User: What surface of this phage protein does the nanobody cover?

Target: MTSAIKISEKDKVFQIATEAGWVERTGMQVTIDEIGFAIYPERTLTQVFLHVNEISSGASLLNYPINLIDFLDVTTRNTAIEFYKDKVIPLIQKKIEANGLDKFRKEVEKAKSYMLEKYGERPKIKDFEEELK

Starting nanobody: QVQLQESGGGSVQPGGSLTLSCAASGYTSSIGVSGWFRQAPGKENEGVAAINNYYRLETYADSVKGRFTISRDNAKDTVYLRMNSLKPEDTAIYYCASKGNTSSYGSSLDYWGQGTQVTVSS

The two are predicted to dock like this:
Amino acid sequence: MTSAIKISEKDKVFQIATEAGWVERTGMQVTIDEIGFAIYPERTLTQVFLHVNEISSGASLLNYPINLIDFLDVTTRNTAIEFYKDKVIPLIQKKIEANGLDKFRKEVEKAKSYMLEKYGERPKIKDFEEELK
Amino acid sequence: QVQLQESGGGSVQPGGSLTLSCAASGYTSSIGVSGWFRQAPGKENEGVAAINNYYRLETYADSVKGRFTISRDNAKDTVYLRMNSLKPEDTAIYYCASKGNTSSYGSSLDYWGQGTQVTVSS
Repeated sequence: MTSAIKISEKDKVFQIATEAGWVERTGMQVTIDEIGFAIYPERTLTQVFLHVNEISSGASLLNYPINLIDFLDVTTRNTAIEFYKDKVIPLIQKKIEANGLDKFRKEVEKAKSYMLEKYGERPKIKDFEEELK
Repeated sequence: QVQLQESGGGSVQPGGSLTLSCAASGYTSSIGVSGWFRQAPGKENEGVAAINNYYRLETYADSVKGRFTISRDNAKDTVYLRMNSLKPEDTAIYYCASKGNTSSYGSSLDYWGQGTQVTVSS
């Protein structure tokens, strides 16, 4: 059964659990099979990744390494949507399909309970507001 | 519509430093990503570094990581490439390039500068 992919109208400010507590990251909300995912860029010392977290739990799902060409392909939110549909969303769907949707949902609920107990209530997700440079 | 002009090239000994500038003029508010590329004699053009206005991040080719830093001064519409610990293999013509916010996904870079020579030799 094919499910709808829904992309939020605006970028969001998400909360990611780290050893230092909840940390804000700006990215895109994508809903697949009624499960919400955050896709956001993150830089290490050596490389940029697109990190994908499941929103309700804050749990990490995968990291997509961005090479220089991928980096140049995205200039706006609309071109980011095209890139994500082309390169990232299929990987998320593979993760869901690997064990089936029912088992994936059960793992999400388990992670959600774990994160709540360990880190407390996640702060609210909010719309990203444009800022002056 | 957007014009790019590089400056700051020159000759330096191994281990030396140079800073390249890429001044943009015209409809510069439409620029979404800027980068530096280089082409050594007899070699293909390769990407060196890029700075992305949507992601608000920079990235680098493996060969220059830790040595080169890309930065942007929005007030001057100028992108810089600070090059430290230069090696003979960094010898190349360096080009500034950019892509606009209206460009299609997967399209080529829209604007290119004329290039500036960097020579690293003892």

Advisor: Mainly through CDR2 and CDR3, it covers a largely helical stretch from target Leu68 to Asp86, plus nearby strands and loops. Numbering is sequential along each chain, not an antibody scheme. All structures and outcomes here are computed, not measured. Each step makes replacements in the current lead, initially the starting nanobody.

User: Tell me plainly whether Lys99Tyr+Asn101Ser helps or harms binding.

Advisor: It harms predicted binding badly. In CDR3, Lys99's salt bridge with target Asp73 becomes a neutral hydrogen bond, and Ser101 loses asparagine's contact with target Thr76. Giving up a charge pair beside this acidic residue may be costly.

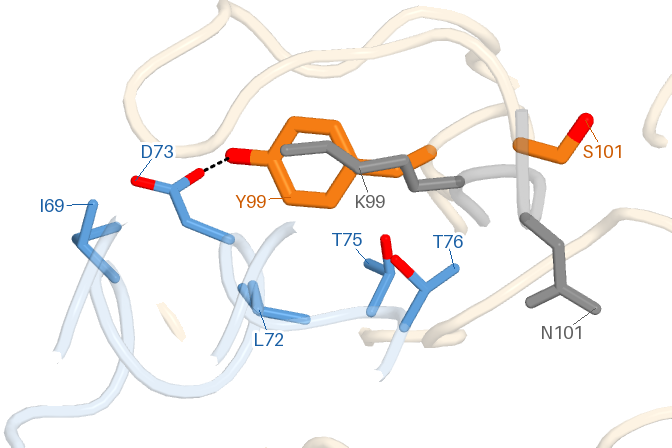
Lys99Tyr+Asn101Ser near target Asp73 and Thr76, with old side chains gray, new ones orange and target residues blue. Throughout, dashed lines are the polar contacts of just the one model drawn; a bond that most other predictions lack is treated as absent in the text.

User: True or false: Leu57Pro+Tyr105Gly makes a weaker binder.

Advisor: True, it is predicted to be far weaker. CDR2's Leu57 rests against target Pro41, Val48 and Phe71, while CDR3's Tyr105 meets target Phe83 and hydrogen-bonds to Asp86. The variant cannot be placed reliably, so its contacts are unknown.

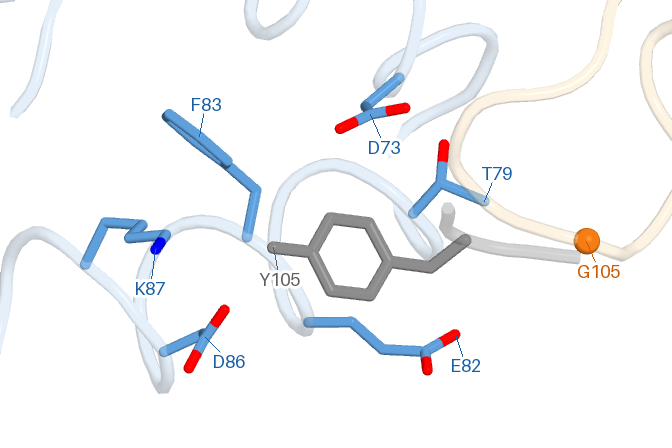
Tyr105Gly, overlaid on the earlier design's pose, near target Phe83 and Asp86.

User: Ser103Asp+Tyr105Arg: keep or toss?

Advisor: Keep; predicted binding improves, making this the current lead. Ser103 only grazes the target, whereas Asp103 hydrogen-bonds to its Thr76 and Asn78. Arg105 retains tyrosine's contact with target Phe83 and adds salt bridges to Asp73 and Asp86, plausibly suiting this acidic patch.

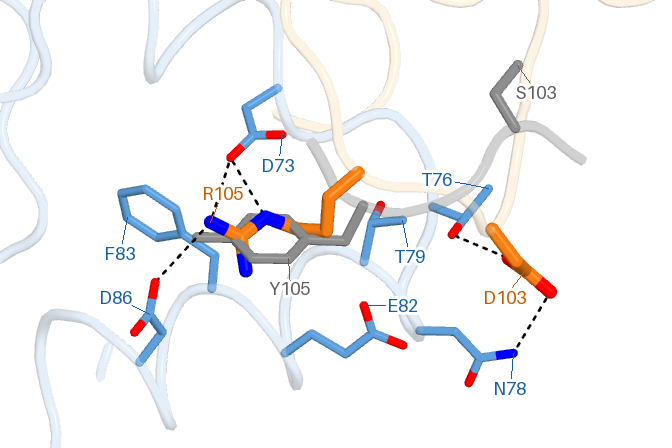
Ser103Asp+Tyr105Arg among target Asp73, Thr76, Asn78 and Asp86.

User: Is Val33Leu+Gly106Asn worse at binding than the current lead?

Advisor: Yes, it is predicted to be worse. In CDR1, Leu33 keeps valine's contact with target Leu72 and adds Phe71, but Asn106 loses glycine's backbone hydrogen bond to target Asp73. That bond may depend on glycine's flexibility.

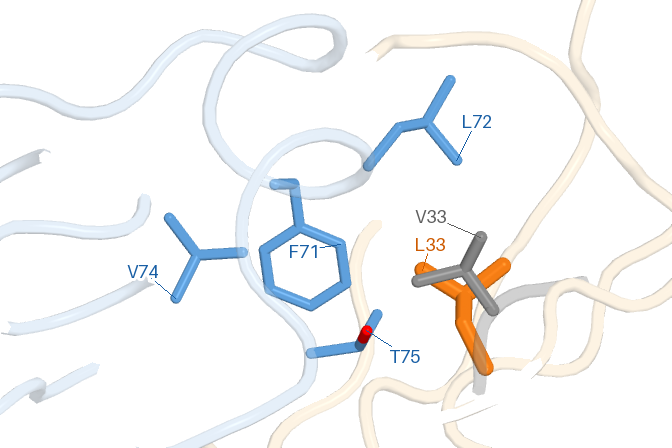
Val33Leu beside target Phe71 and Leu72.

User: Would Tyr54Arg+Leu57Met outcompete the current lead?

Advisor: No, it is expected to lose. CDR2's Tyr54 lies along target Val74 to Arg77. Arginine gains a salt bridge to target Asp11 but sits near Arg77, where like charges may repel. Met57 gains target Arg43 and Val48 but leaves Phe71.

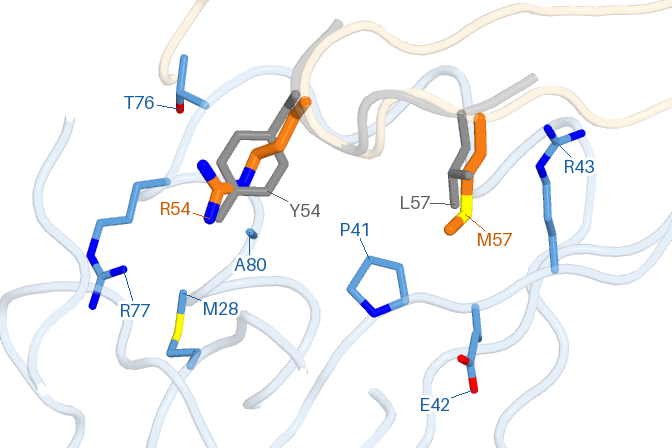
Tyr54Arg+Leu57Met near target Pro41, Arg43 and Arg77.

User: Quick question: does Tyr55Trp+Ser104Arg improve binding?

Advisor: Yes, predicted binding rises, and this becomes the current lead. CDR2's Trp55 keeps tyrosine's contacts with target Pro41, Leu50, Ile66, Phe71 and Val74, adding Phe83 and a hydrogen bond to Tyr84. The larger ring probably fills this hydrophobic pocket better. Arg104, like serine, only brushes target Thr79.

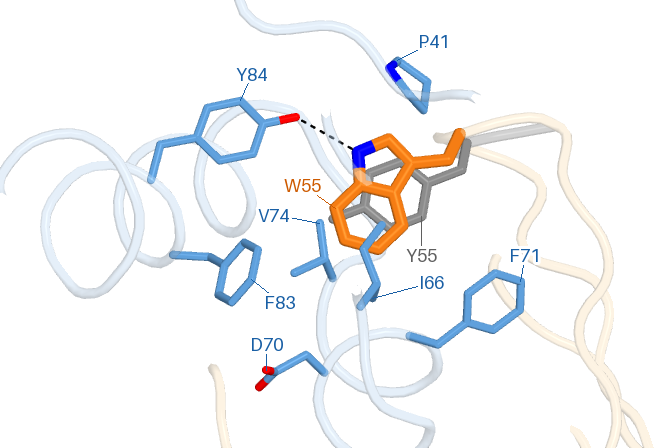
Tyr55Trp among target Pro41, Phe71, Phe83 and Tyr84.

User: Does Asp103Asn+Arg105Pro help or harm?

Advisor: It does great harm to predicted binding. Asn103 keeps the hydrogen bond to target Thr76 but loses Asn78. Arg105, salt-bridged to target Asp70 and Asp73 in the current lead, gives way to a proline with no lasting contact, probably the larger cost.

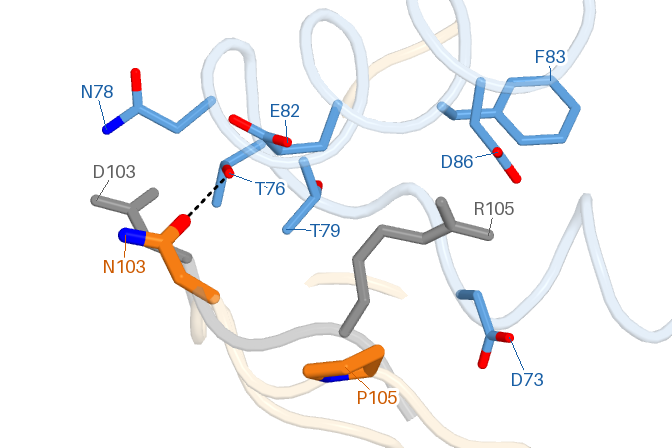
Asp103Asn+Arg105Pro near target Asp73, Thr76 and Asn78.

User: True or false: Trp55Tyr+Asp103His weakens binding.

Advisor: True, according to the prediction. Tyr55 loses target Phe71, Phe83 and the bond to Tyr84, while His103 forfeits the hydrogen bonds to target Thr76 and Asn78. Either loss could explain it.

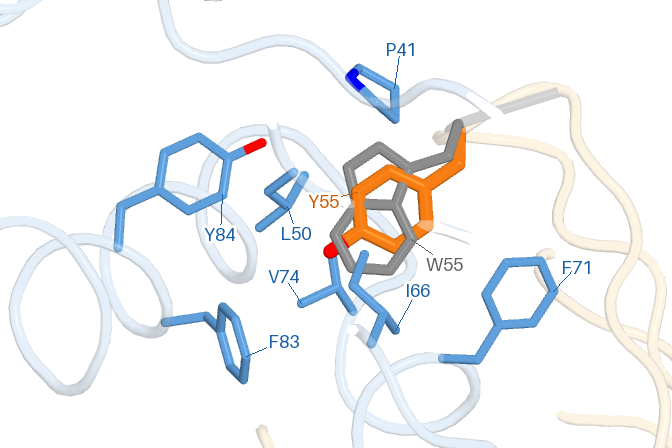
Trp55Tyr among target Phe71, Phe83 and Tyr84.

User: Keep or toss Leu57His+Thr102Ile?

Advisor: Toss; modelled binding worsens. His57 trades leucine's contact with target Phe71 for Val48, and its more polar ring may suit that surface less. In CDR3, Ile102 preserves threonine's backbone hydrogen bond to target Thr75.

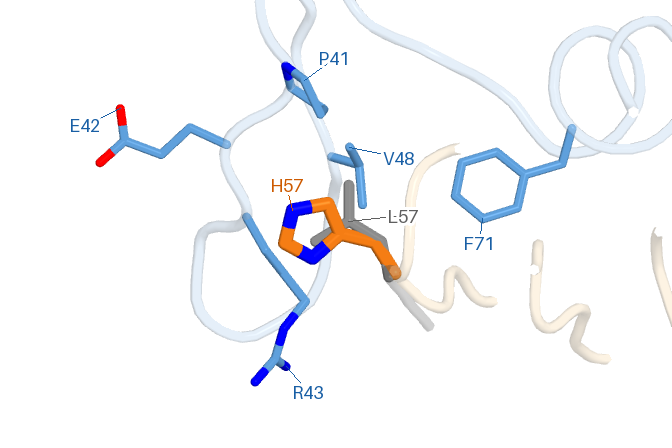
Leu57His near target Pro41, Val48 and Phe71.

User: Does Asn52Lys+Tyr54Lys bind worse than the current lead?

Advisor: Yes, far worse in the prediction. CDR2's Lys52 still hydrogen-bonds to the backbone of target Phe71 and Val74, as asparagine does. But Lys54 abandons tyrosine's contacts with target Thr75, Thr76, Arg77 and Ala80, and binder Trp55 loses part of its pocket, suggesting a disturbed loop.

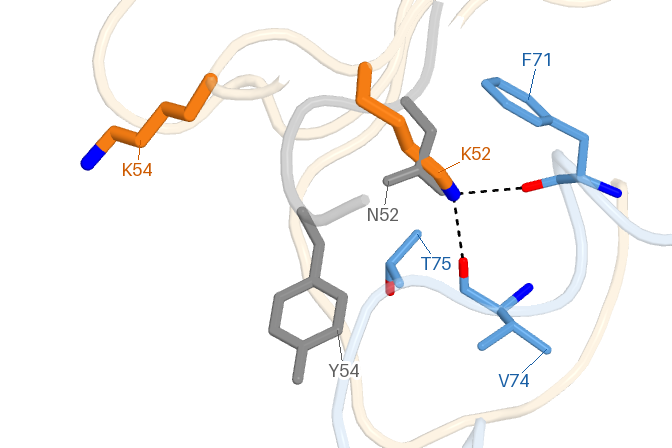
Asn52Lys+Tyr54Lys near target Phe71, Val74 and Thr75, with the old binder overlaid on the new pose.

User: Would Val33Ile+Ser108Glu beat the current lead for the target?

Advisor: Yes, it is expected to, and it becomes the current lead. Ile33 touches target Leu72 and Thr75 just as valine does, and neither serine nor glutamate at CDR3's position 108 holds a contact. Isoleucine may fit more snugly, but the contacts leave the gain unexplained.

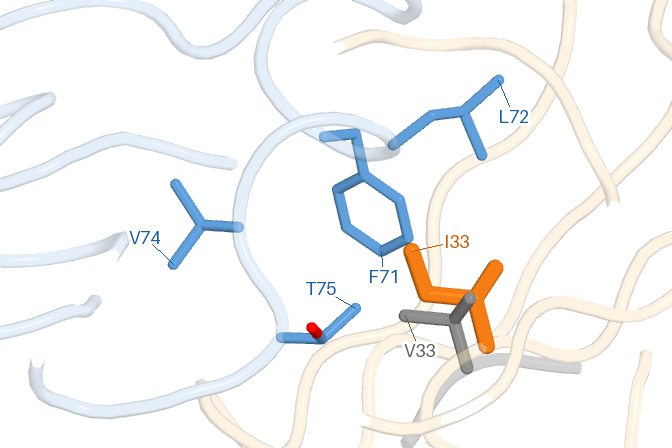
Val33Ile beside target Leu72 and Thr75.

User: Does Ile33Ser+Tyr54Ile make it bind better?

Advisor: No, predicted binding drops steeply. Ser33 gains a hydrogen bond to target Leu72's backbone but loses Thr75. Ile54 keeps only target Thr75 and Thr76, losing Val74, Arg77 and Ala80. Both smaller side chains seem to cover too little surface.

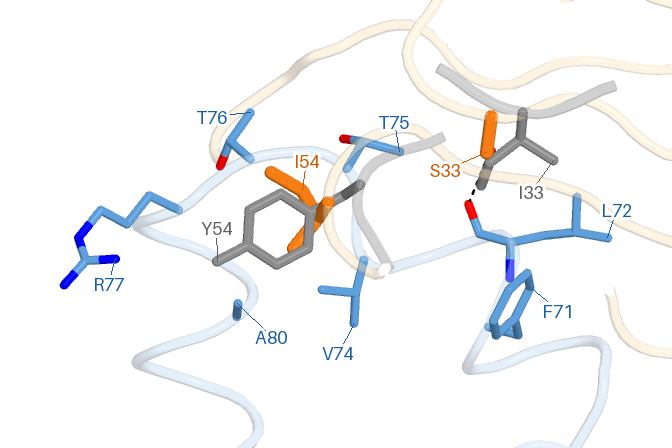
Ile33Ser+Tyr54Ile near target Leu72, Thr75 and Arg77.

User: Plainly, does Trp55Arg+Thr59Asp help or harm?

Advisor: It harms modelled binding severely. Arg55 leaves the hydrophobic pocket for a salt bridge with target Asp11. In CDR2, Asp59 keeps threonine's contact with target Phe71 and adds Val48, putting charge against nonpolar groups. The new bridge apparently cannot repay these costs.

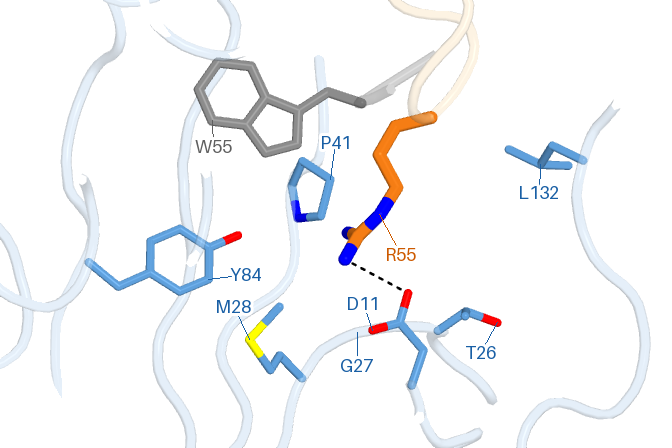
Trp55Arg near target Asp11, Pro41 and Tyr84.

User: True or false: Asn52Val+Leu57Tyr gives a weaker binder.

Advisor: True, it is computed to be much weaker. Val52 still touches target Phe71, but its side chain cannot make asparagine's hydrogen bonds to the target backbone. Tyr57 keeps leucine's contacts and adds target Glu42, so the lost bonds are the likelier cause.

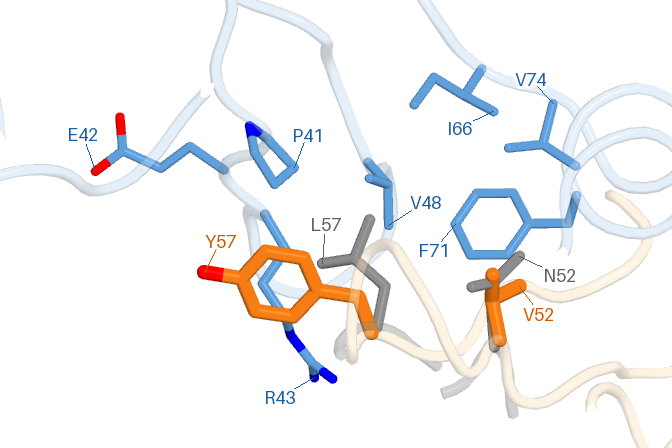
Asn52Val+Leu57Tyr near target Glu42, Phe71 and Val74.

User: Gly32Thr+Gly100Met: keep or toss?

Advisor: Toss; predicted binding is far worse. These glycines, in CDR1 and CDR3, only skim target Thr75, and neither replacement holds a contact. That explains little, though the loops may need glycine's small size or flexibility.

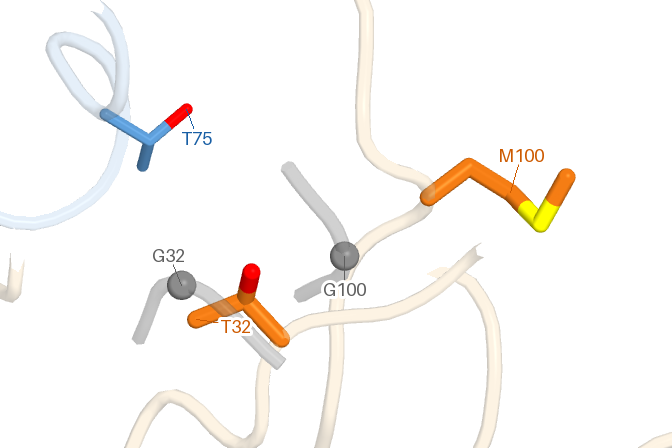
Gly32Thr+Gly100Met near target Thr75.

User: Is Trp55Tyr+Leu57Arg a poorer binder than the current lead?

Advisor: Yes, it is modelled as poorer. Tyr55 again lacks target Phe83 and the bond to Tyr84. Arg57 keeps most of leucine's contacts and hydrogen-bonds to target Pro41's backbone, but brings positive charge beside target Arg43, possibly a second cost.

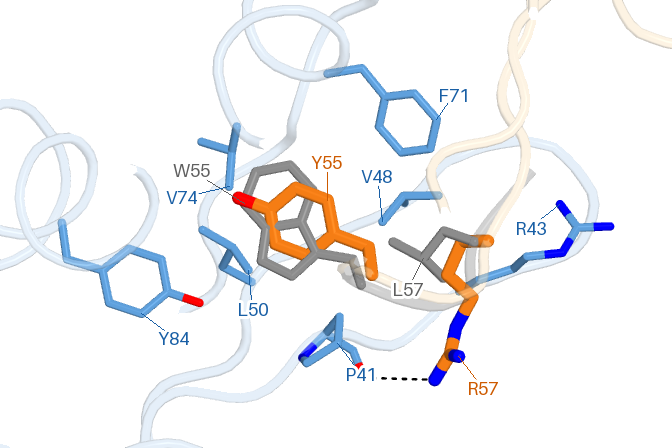
Trp55Tyr+Leu57Arg near target Pro41, Arg43 and Tyr84.

User: Would Asn101His+Leu109Phe outcompete the current lead?

Advisor: No, it is expected to lose heavily. In CDR3, His101 grazes target Thr75 and Thr76 like asparagine, and Phe109 meets target Leu72 like leucine. These contacts don't account for the drop; the rings might strain the loop.

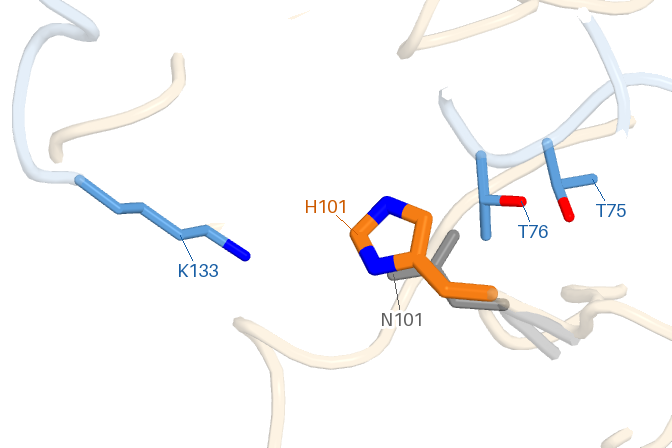
Asn101His near target Thr75 and Thr76.

User: Does Tyr54Asn+Leu57Thr raise binding?

Advisor: No, predicted binding falls. Of tyrosine's contacts, Asn54 retains only target Thr75, while Thr57 keeps target Val48 and Phe71 but loses Pro41 and Arg43. Both probably offer too little nonpolar surface.

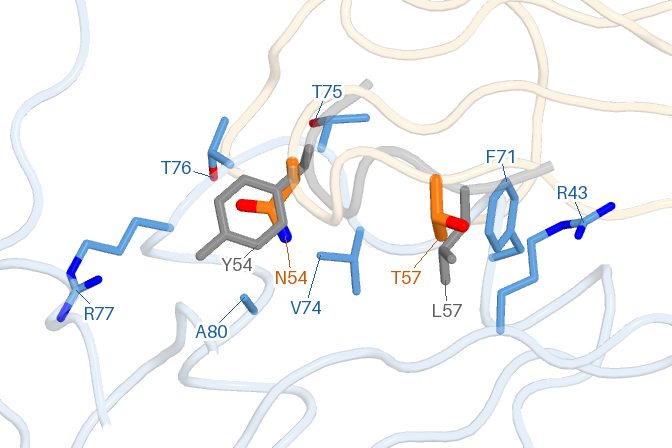
Tyr54Asn+Leu57Thr near target Arg43, Phe71 and Thr75.

User: Which design is best overall, and what does this target want?

Advisor: The best carries Val33Ile+Tyr55Trp+Ser103Asp+Ser104Arg+Tyr105Arg+Ser108Glu. It is predicted to bind far better than the start, with a confidently modelled interface.

Final nanobody: QVQLQESGGGSVQPGGSLTLSCAASGYTSSIGISGWFRQAPGKENEGVAAINNYWRLETYADSVKGRFTISRDNAKDTVYLRMNSLKPEDTAIYYCASKGNTDRRGSELDYWGQGTQVTVSS

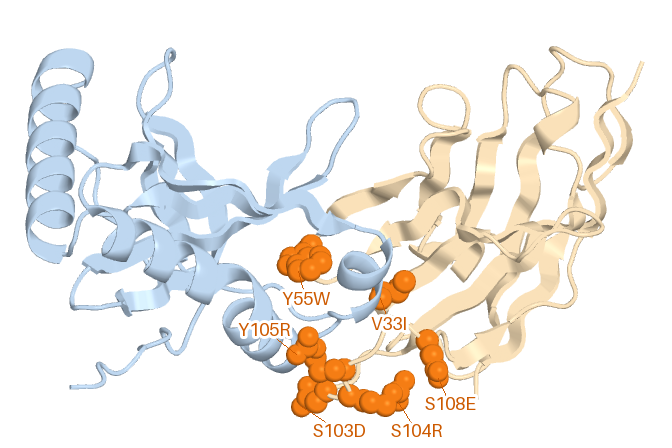
The final complex, with target pale blue, binder pale orange and side chains differing from the start as orange spheres.

Replacements always come in pairs, so individual credit is inferred. In CDR2, the predictions favor Trp55 filling the pocket around target Phe71 and Phe83, Tyr54's broad ring along target Val74 to Ala80, Asn52 bonding to the target backbone, and nonpolar Leu57 beside target Pro41 and Val48. In CDR1, they favor branched, hydrophobic Ile33 against target Leu72.

In CDR3, they favor positive Arg105 at target Asp73 and Asp86, Lys99 nearby, and Asp103 accepting hydrogen bonds from target Thr76 and Asn78. They disfavor shrinking or charging binder positions 54, 55 and 57, trading their packing for a salt bridge to target Asp11, stripping position 105 of its reach, and replacing the binder's glycines at 32, 100 and 106.